# Following an antibody's substitutions against a Dabb family protein

The target, a Dabb family protein from a Cyclobacteriaceae bacterium (possibly a single domain of it): MITHIVFFNIKPELNKEEVLNSLKKRLLNLNHSIKELKHLEFGINFNSSPASYDAALYSTFDSKKDLETYQNHPEHIEAKEYIADVTTTRAVVDYEI

The starting antibody Fv, numbered sequentially along each chain (H: marks heavy, L: marks light, and target residues have no prefix): VH: QVQLQQPGADLVRPGVSVKLSCKASGYTFTDYVMNWVKQRPGQGLEWIGMIDDGLRVKRLSQKFKDKATLTVDKSSSTAYMQLSSPTSEDSAVYYCARSLFLRLRKEYWGQGTLVTVSA VL: DIVLTQSPASLTVSLGQRATISCRASKSVIFEGNVYLEWYQQKPGQPPKLLIYRASNLASGIPARFSGSGSRTDFTLTINPVEADDVATYYCQQRSKKVRTFGGGTKLEIK

Here is the predicted structure of the unmutated complex.
């Protein structure tokens, strides 16, 4: 099982709560259109500390090939470009269990 | 039940700015993108731009950056496009169209507003 | 800006025949390995309706007699067989960057 985790921050000039809630709804909708995506969670951080990110995407795949297919999927690419318009920083961790 | 309501026509004098409306119903307004498209009589389609109030994203084509201003009123679920300094070149049908992201997939279109700029 | 050139501007066919409409882009419409070209149908007095997305994928509720093909800069919409309900103007659209553009349109008529 492959786990793909993305942390990101919302641009400071935006209404963080409104943007994150809308983004969550739209990203969870992608779960139904990409078969390689086995599970998707969108977590909004309830804490704020110097080390905190605003939100996390947690996703799982059956294989590294499925992760690659997901990353190259047209729906994912469009969402990624769109998310970049509202975020400042990202961090990614990929691991296998 | 998704509907986009646009006025059928608007008669405009040259140079007098006009604000076109697109009232949305049947969905959560801030979860979707609103696009605007121009079509001059007997001519093709031109994408003006889009506004996504929920994600605070706005994009305009280069041709329309000094002509069109996109805004929303989320309390009334209404999108607006303002045409500044209208000329005869701005006489057209203007459509609003809802999409989830940048693509116009699973989209709903308004019936269009015919803008006539007369001297 | 990517210019989309459609040909022919007008096409007249008989019922049951094949109609072929071309769209040529001034630059590639491929972005990160995916083609971003759509086809729309517009009947008189109506807003446009999506037929084909990403060059070759049939939109929901669209009959299989519509099909799309092509790559990079050269794209084709095919209607086979043509039915009376297909009298309309057809537009290609691209979205290889954050801005969209449409082709000039092709008007389809029946003899």
């Amino acid at each position: 099982m492959i786990t793909h985790i993305v942390f990101f921050n919302i641009k400071p000039e935006l209404n963080k709560e409104e943007v994150l809630n809308s983004l969550k709804k739209r990203l969870l909708n992608l779960n139904h259109s990409i078969k390689e995506l086995k599970h998707l969670e969108f977590g909004i951080n309830f804490n704020s500390s110097p080390a905190s990110y605003d939100a996390a995407l947690y996703s799982t795949f059956d294989s590294k090939k499925d992760l690659e297919t997901y990353q190259n999927h047209p729906e994912h690419i469009e969402a990624k470009e769109y998310i970049a318009d509202v975020t400042t920083t990202r961090a990614v961790v990929d691991y296998e269990i | 039940q998704v509907q986009l309501q646009q006025p059928g026509a608007d008669l405009v004098r040259p140079g007098v700015s006009v604000k076109l409306s697109c009232k949305a119903s049947g969905y959560t307004f801030t979860d979707y993108v609103m696009n605007w498209v121009k079509q001059r009589p007997g001519q093709g389609l031109e994408w003006i731009g889009m506004i996504d109030d929920g994600l605070r994203v706005k994009r305009l084509s280069q041709k329309f950056k000094d002509k069109a201003t996109l805004t929303v009123d989320k309390s009334s679920s209404t999108a607006y496009m303002q045409l500044s300094s209208p000329t005869s070149e701005d006489s057209a049908v203007y459509y609003c169209a809802r999409s989830l992201f940048l693509r116009l997939r699973k989209e709903y279109w308004g019936q269009g507003t015919l803008v006539t700029v007369s001297a | 800006d990517i210019v989309l050139t459609q040909s022919p501007a007008s096409l007249t066919v008989s019922l049951g025949q094949r109609a072929t409409i071309s769209c040529r882009a001034s630059k590639s419409v491929i972005f990160e390995g995916n083609v971003y070209l759509e086809w729309y149908q517009q009947k008189p007095g109506q807003p446009p309706k999506l037929l084909i997305y990403r060059a070759s994928n049939l939109a929901s509720g669209i009959p299989a007699r519509f099909s799309g093909s092509g790559s990079r800069t050269d794209f084709t919409l095919t209607i086979n067989p043509v039915e009376a309900d297909d009298v309309a103007t057809y537009y290609c659209q691209q979205r290889s960057k954050k801005v969209r553009t449409f082709g000039g349109g092709t008007k389809l008529e029946i003899k």

Nothing here is measured in a laboratory; every structure and outcome is a computed prediction.

## H:Gly54→Glu + H:Leu102→Phe

H:Gly54 in CDR-H2 grazes Glu18, Val19, Ser22 and Arg26, while H:Leu102 in CDR-H3 rests against Glu78. Is enlarging both deleterious to binding?

Yes, it is predicted to be, and the starting design remains the parent sequence. The mutant cannot be placed reliably on the target. Room at H:54 may be limited, but either substitution could be responsible.

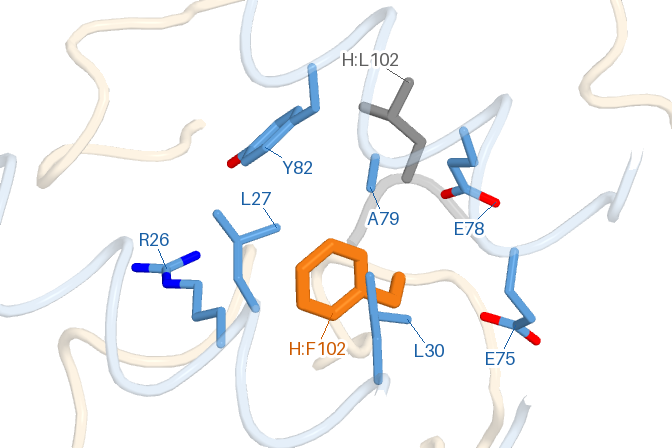
H:Leu102→Phe overlaid on the parent pose near Glu78 and Tyr82, with the old side chain gray, the new one orange and target residues blue. The close-ups each come from a single predicted structure, whose polar contacts are dashed; some don't hold up in repeat predictions, and the text doesn't count them.

## H:Leu55→Phe + H:Leu102→Tyr

H:Leu55 in CDR-H2 nestles among Ser22, Leu23, Arg26 and Tyr82, and H:Leu102 meets Glu78. Do aromatic replacements weaken or strengthen the association?

They weaken it in the prediction, and no dependable pose emerges. A rigid ring may fit poorly where H:Leu55 sits.

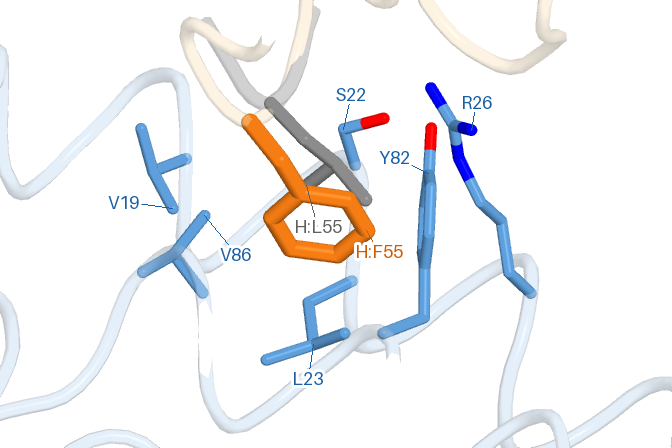
H:Leu55→Phe overlaid on the parent pose among Ser22, Leu23, Arg26 and Tyr82.

## H:Val33→Arg + L:Glu32→Gly

H:Val33 in CDR-H1 touches Tyr82. L:Glu32 in CDR-L1 contacts Ile77 and pairs with Lys80, but lies near the like-charged Glu81. What do these substitutions do to affinity?

They raise predicted affinity, and this mutant becomes the parent sequence. H:Arg33 keeps the Tyr82 contact and forms a salt bridge with Asp85, despite nearby Arg26. The L:Gly32 backbone hydrogen-bonds to Lys80. The pose shifts, bringing H:Leu55 against Val86 and taking H:Met50 off Tyr82. Adding a positive charge and removing a negative one probably suits the acidic surface around Glu81 and Asp85.

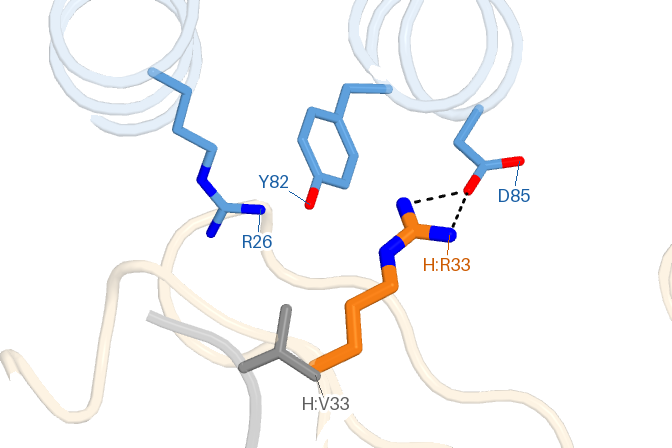
H:Val33→Arg with Arg26, Tyr82 and Asp85.

## H:Arg33→Leu + H:Gly54→Asn

H:Arg33 engages Tyr82 and Asp85, and the H:Gly54 backbone now bonds to Ser22. Does replacing them make a weaker binder?

Yes, a far weaker one by prediction, with no trustworthy pose. Leucine cannot form a salt bridge, and asparagine may crowd the glycine's site.

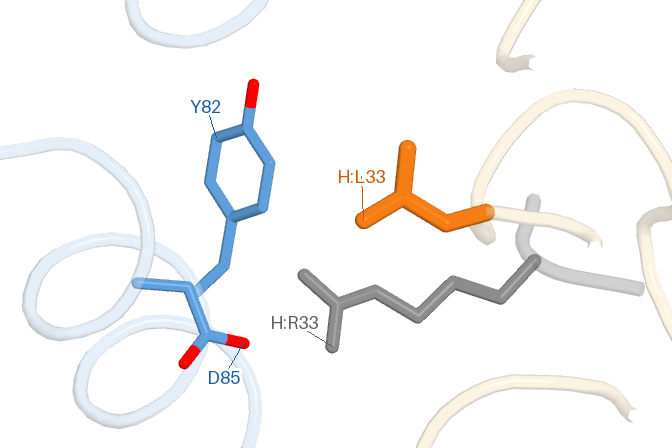
H:Arg33→Leu with Tyr82 and Asp85.

## H:Leu55→Gln

H:Leu55 is surrounded by Ser22, Leu23, Arg26, Tyr82 and Val86. Might a glutamine mutant be expected to bind more poorly?

Yes, much poorer binding is expected, and the complex has no reliable arrangement. This lone substitution suggests that the site between the target's helices needs a nonpolar side chain: burying an amide is costly without hydrogen-bond partners.

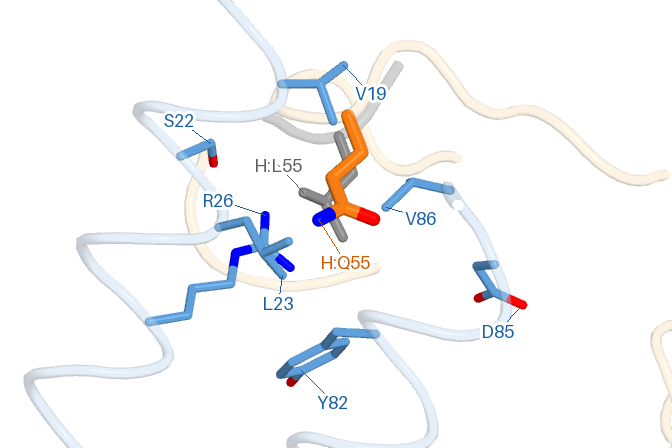
H:Leu55→Gln overlaid on the parent pose near Leu23, Tyr82 and Val86.

## H:Leu102→Phe + L:Tyr36→Phe

H:Leu102 lies against Pro74, Glu75 and Glu78. L:Tyr36 in CDR-L1 touches Ile77 and hydrogen-bonds to Glu81. Is phenylalanine at both positions deleterious?

No, it is predicted to be advantageous, and both are kept. H:Phe102 contacts Glu75 and Glu78, while L:Phe36 retains only Ile77. Glu81 trades its salt bridge with L:Arg95 for one with H:Arg33. These contacts do not clearly explain the gain.

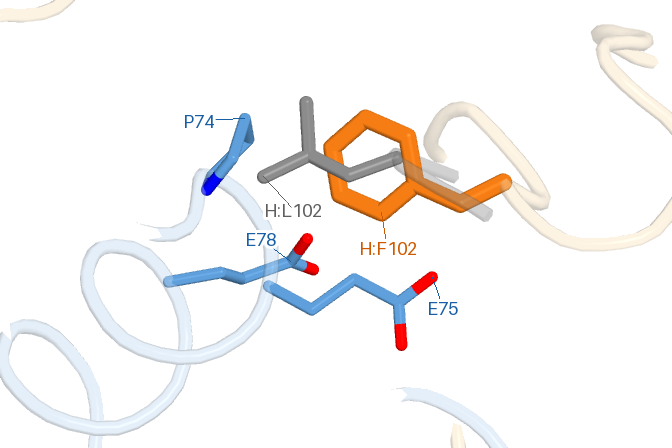
H:Leu102→Phe with Pro74, Glu75 and Glu78.

## H:Phe101→Ile

H:Phe101 in CDR-H3 has no consistent target contact in the parent sequence. Does isoleucine weaken or strengthen the association?

It strengthens the modelled association and is carried forward. H:Ile101 only brushes Glu78 and Tyr82, but neighboring H:Phe102 gains contact with Ile77 and a backbone hydrogen bond to Glu78, and L:Arg95 regains Glu81. The smaller residue may help indirectly by letting the loop settle.

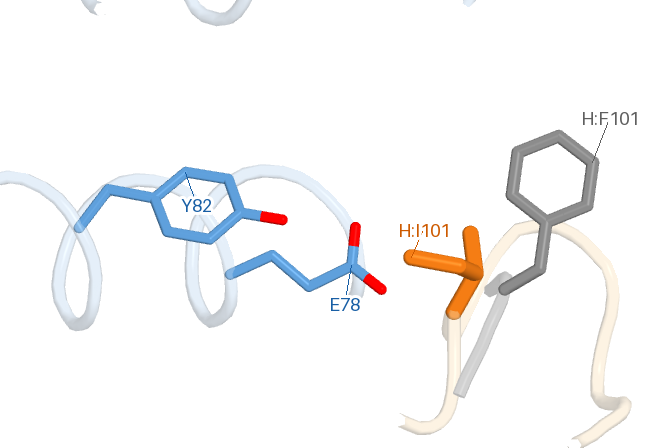
H:Phe101→Ile near Glu78 and Tyr82, with the old binder overlaid on the new pose.

## L:Gly32→Thr + L:Arg95→Asp

L:Gly32 skims Lys80, and L:Arg95 in CDR-L3 pairs with Glu81. What happens to affinity when both change?

Predicted affinity falls. L:Thr32 only grazes Asn72 and Ile77, L:Asp95 finds no lasting partner, and H:Phe102 loses its recent gains. Reversing a charge that faces acidic residues is a plausible cause, though it is not tested alone.

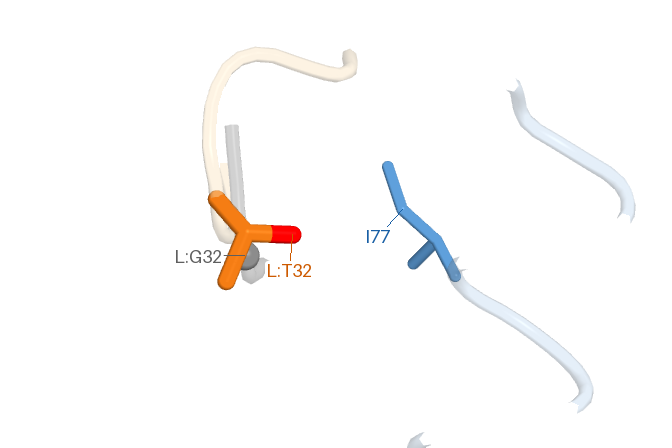
L:Gly32→Thr near Ile77, with the old binder overlaid on the new pose.

## H:Thr30→Ser + L:Lys98→Gly

H:Thr30 in CDR-H1 bonds to Arg26 through its backbone, and L:Lys98 in CDR-L3 sits near the like-charged Lys11. Does trimming both make a weaker binder?

No, computed binding is about the same, and the parent sequence stays. H:Ser30 preserves the bond, presumably because it needs no particular side chain, while L:Gly98 has no regular contact.

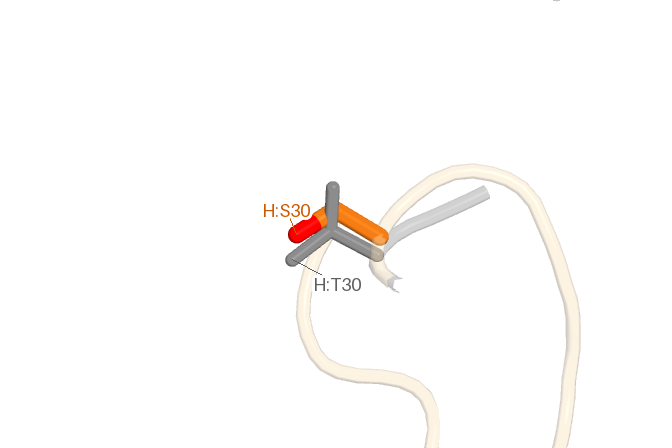
H:Thr30→Ser, with no target residue close enough to draw.

## H:Thr30→Leu + H:Gly54→Asp

The backbones of H:Thr30 and H:Gly54 bond to Arg26 and Ser22, respectively. Might this mutant bind more poorly?

Yes, far poorer binding is expected. Both bonds survive, and H:Asp54 even adds one to Ser22. However, H:Asp31 loses its packing against Lys25, and H:Phe102 its backbone bond to Glu78. The larger side chains may disturb how the other loops sit.

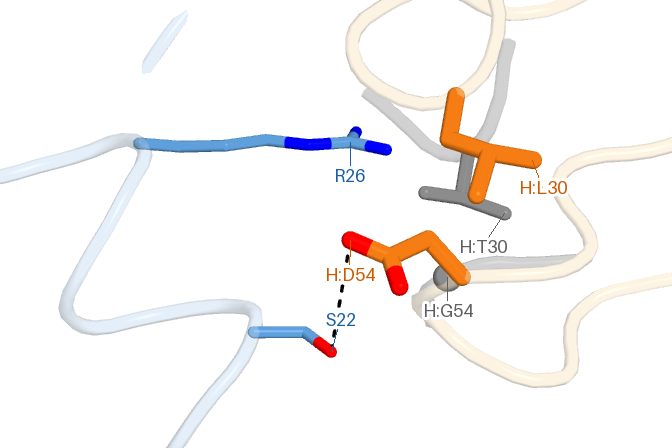
H:Thr30→Leu + H:Gly54→Asp with Ser22 and Arg26.

## H:Phe102→Val + H:Arg103→Phe

In CDR-H3, H:Phe102 covers Pro74, Ile77 and Glu78, while H:Arg103 forms a salt bridge with Glu75. Is replacing this pair deleterious?

Yes, severely so in the prediction. H:Val102 reaches only Pro74, and H:Phe103 touches Glu75 without complementing its charge. Reduced packing and the lost bridge could both contribute.

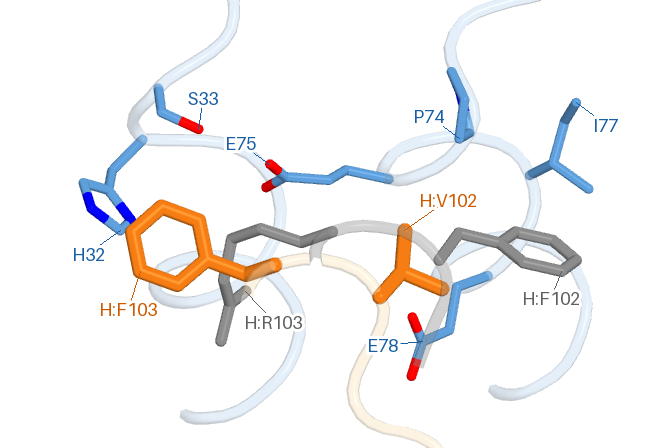
H:Phe102→Val + H:Arg103→Phe with Pro74, Glu75, Ile77 and Glu78.

## H:Arg33→Lys + H:Arg56→Ser

H:Arg33 holds Tyr82 and Asp85, while H:Arg56 in CDR-H2 pairs with Glu18 and touches Val19. Does this mutant weaken or strengthen the association?

It weakens the predicted association. H:Lys33 makes no persistent contact, and H:Ser56 merely brushes Leu14. Lysine keeps the charge but may not reproduce the reach and hydrogen bonding of arginine's flat guanidinium group.

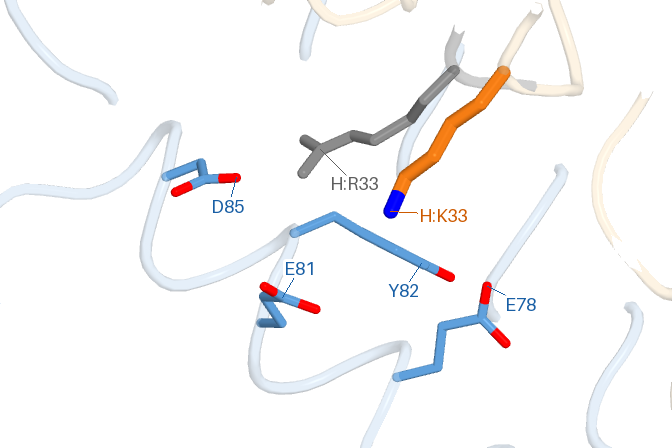
H:Arg33→Lys with Glu78, Glu81, Tyr82 and Asp85.

## H:Leu55→Ile + H:Arg105→Ser

H:Leu55 occupies its site beside Leu23 and Tyr82, whereas H:Arg105 in CDR-H3 has no stable target partner. What do these substitutions do to affinity?

They sharply reduce computed affinity. H:Ile55 retains only Val86, H:Ser105 stays unengaged, and H:Phe102 loses contacts. Isoleucine branches closer to the backbone, so shape may matter here as well as hydrophobicity, although H:Arg105 could also be supporting its loop.

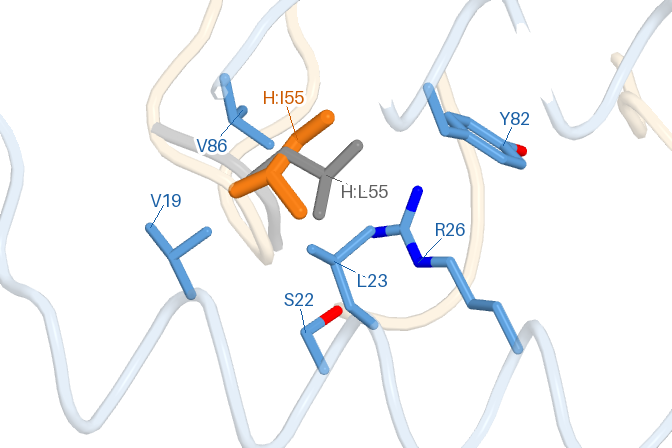
H:Leu55→Ile with Ser22, Leu23, Arg26, Tyr82 and Val86.

## H:Arg33→Lys + H:Arg103→Asn

H:Arg33 bridges to Asp85, and H:Arg103 to Glu75. Does exchanging both make a weaker binder?

Yes, it is predicted to be much weaker. H:Lys33 pairs with Glu81 and Asp85 this time, but H:Asn103 scarcely reaches Glu75, and H:Phe102 leaves Ile77 and Glu78. A disturbed CDR-H3 may outweigh the lysine's salt bridges.

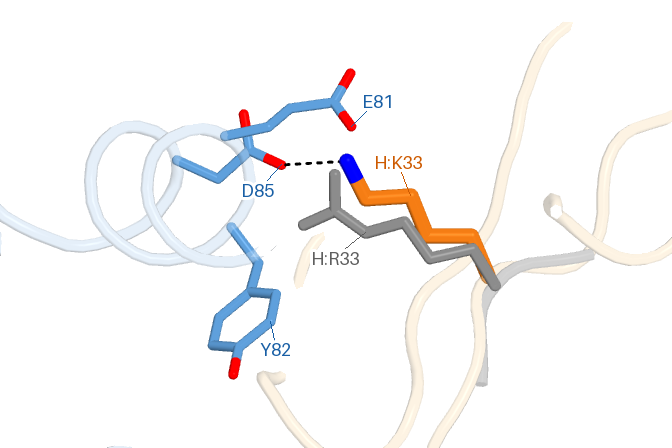
H:Arg33→Lys with Glu81, Tyr82 and Asp85.

## H:Thr28→Glu + L:Phe31→Lys

H:Thr28 in CDR-H1 grazes Lys25, and L:Phe31 in CDR-L1 has no consistent contact. Might charged replacements bind more poorly?

No, they are expected to bind better, and both join the parent sequence. H:Glu28 still only grazes Lys25, while L:Lys31 lies along Ile77 and pairs with Glu81. Each new charge sits near an opposite one, so either may help.

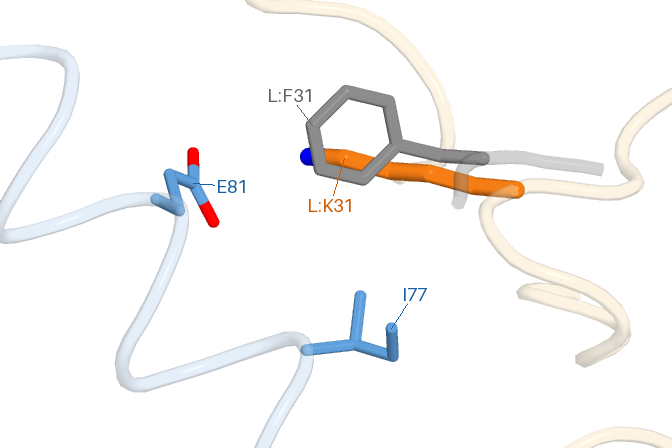
L:Phe31→Lys near Ile77 and Glu81, with the old binder overlaid on the new pose.

## H:Arg103→Gly + H:Lys106→Leu

H:Arg103 now rests against Asn29, Ser33 and Glu75 without a salt bridge. H:Lys106, also in CDR-H3, has no regular target contact. Are these substitutions deleterious?

No, they are computed to be advantageous, and both are kept. The H:Gly103 backbone bonds to Glu78, while H:Leu106 remains unengaged. H:Ile101 gains contact with Arg26 and a backbone bond to Tyr82, and H:Phe102 leaves Pro74. The pair may let the loop reseat between the helices, perhaps helped by glycine's flexibility.

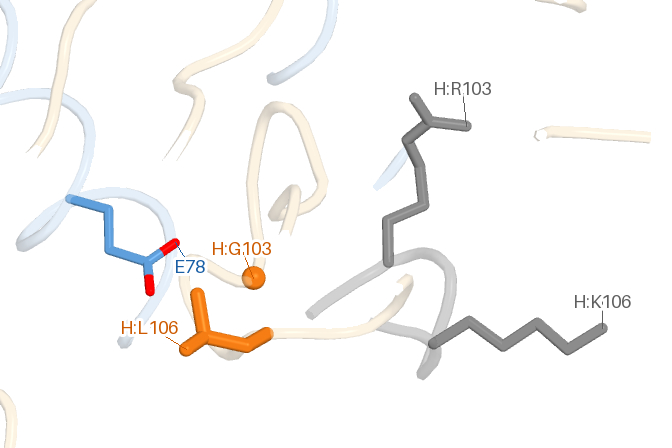
H:Arg103→Gly + H:Lys106→Leu with Glu78, the old binder overlaid on the new pose.

## H:Arg56→Ser

H:Arg56 pairs with Glu18 and touches Val19. Does serine weaken or strengthen the association?

It does neither appreciably in the prediction, so the parent sequence stays. H:Ser56 only skims Leu14 and Val19, suggesting that the salt bridge is dispensable. This also points toward H:Arg33→Lys as the cause of the earlier loss when the two came together, though that parent sequence differs.

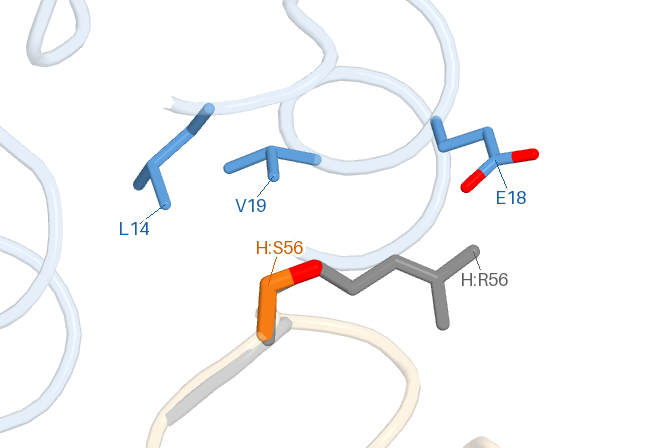
H:Arg56→Ser with Leu14, Glu18 and Val19.

## H:Asp31→Thr + H:Gly54→Tyr

H:Asp31 in CDR-H1 pairs with Lys25 and bonds through its backbone to Arg26, as H:Gly54 does to Ser22. What does replacing them do to affinity?

It reduces predicted affinity. H:Thr31 touches Lys25 and Arg26 without those polar bonds, H:Tyr54 leans on Glu18, and H:Leu55 loses Ser22. H:Glu28 takes over the Lys25 bridge, apparently without making up for the disruption.

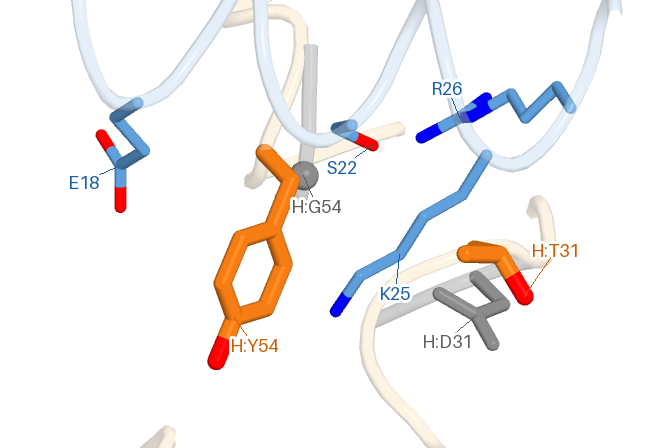
H:Asp31→Thr + H:Gly54→Tyr with Glu18, Ser22, Lys25 and Arg26.

## What the target wants from a binder

The best design carries H:Thr28→Glu + H:Val33→Arg + H:Phe101→Ile + H:Leu102→Phe + H:Arg103→Gly + H:Lys106→Leu + L:Phe31→Lys + L:Glu32→Gly + L:Tyr36→Phe. It is predicted to bind far better than the start, with a confidently modelled interface.

Its sequence: VH: QVQLQQPGADLVRPGVSVKLSCKASGYEFTDYRMNWVKQRPGQGLEWIGMIDDGLRVKRLSQKFKDKATLTVDKSSSTAYMQLSSPTSEDSAVYYCARSLIFGLRLEYWGQGTLVTVSA VL: DIVLTQSPASLTVSLGQRATISCRASKSVIKGGNVFLEWYQQKPGQPPKLLIYRASNLASGIPARFSGSGSRTDFTLTINPVEADDVATYYCQQRSKKVRTFGGGTKLEIK

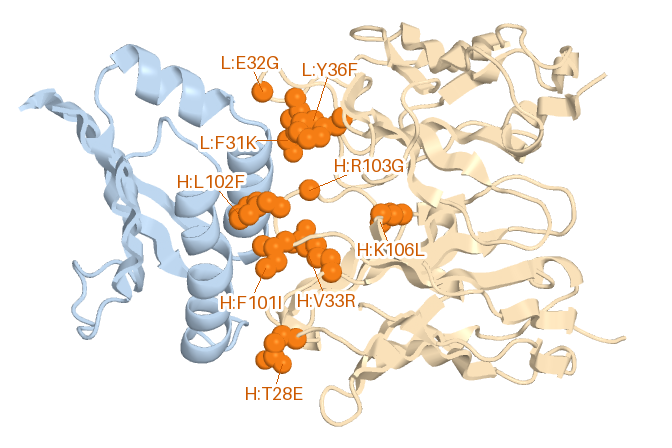
The final complex, with the target pale blue, the binder pale orange and side chains that differ from the start as orange spheres.

The predictions favor well-fitted nonpolar side chains between the target's helices. Leucine at H:55 meets Ser22, Leu23, Arg26 and Tyr82. Phenylalanine at H:102 ends up in a site that includes Arg26, Leu27, Leu30, Ala79 and Tyr82, flanked by isoleucine at H:101 and glycine at H:103. Nearby, L:Phe36 covers Pro74 and Ile77.

Around this core, they favor complementary charges. H:Arg33, H:Arg59, L:Arg95 and L:Lys98 face the acidic stripe of Glu78, Glu81 and Asp85, while H:Asp31 and H:Asp52 pair with Lys25 and Arg26. H:56 and H:30 tolerate serine, and L:98 tolerates glycine in a parent sequence where it lacks that pairing.

The predictions argue most directly against polar glutamine at H:55. They also disfavor mutants that reshape that leucine, enlarge H:Gly54, replace H:Arg33, shrink H:Phe102 to valine or make L:95 acidic, although each of those warnings rests on paired substitutions.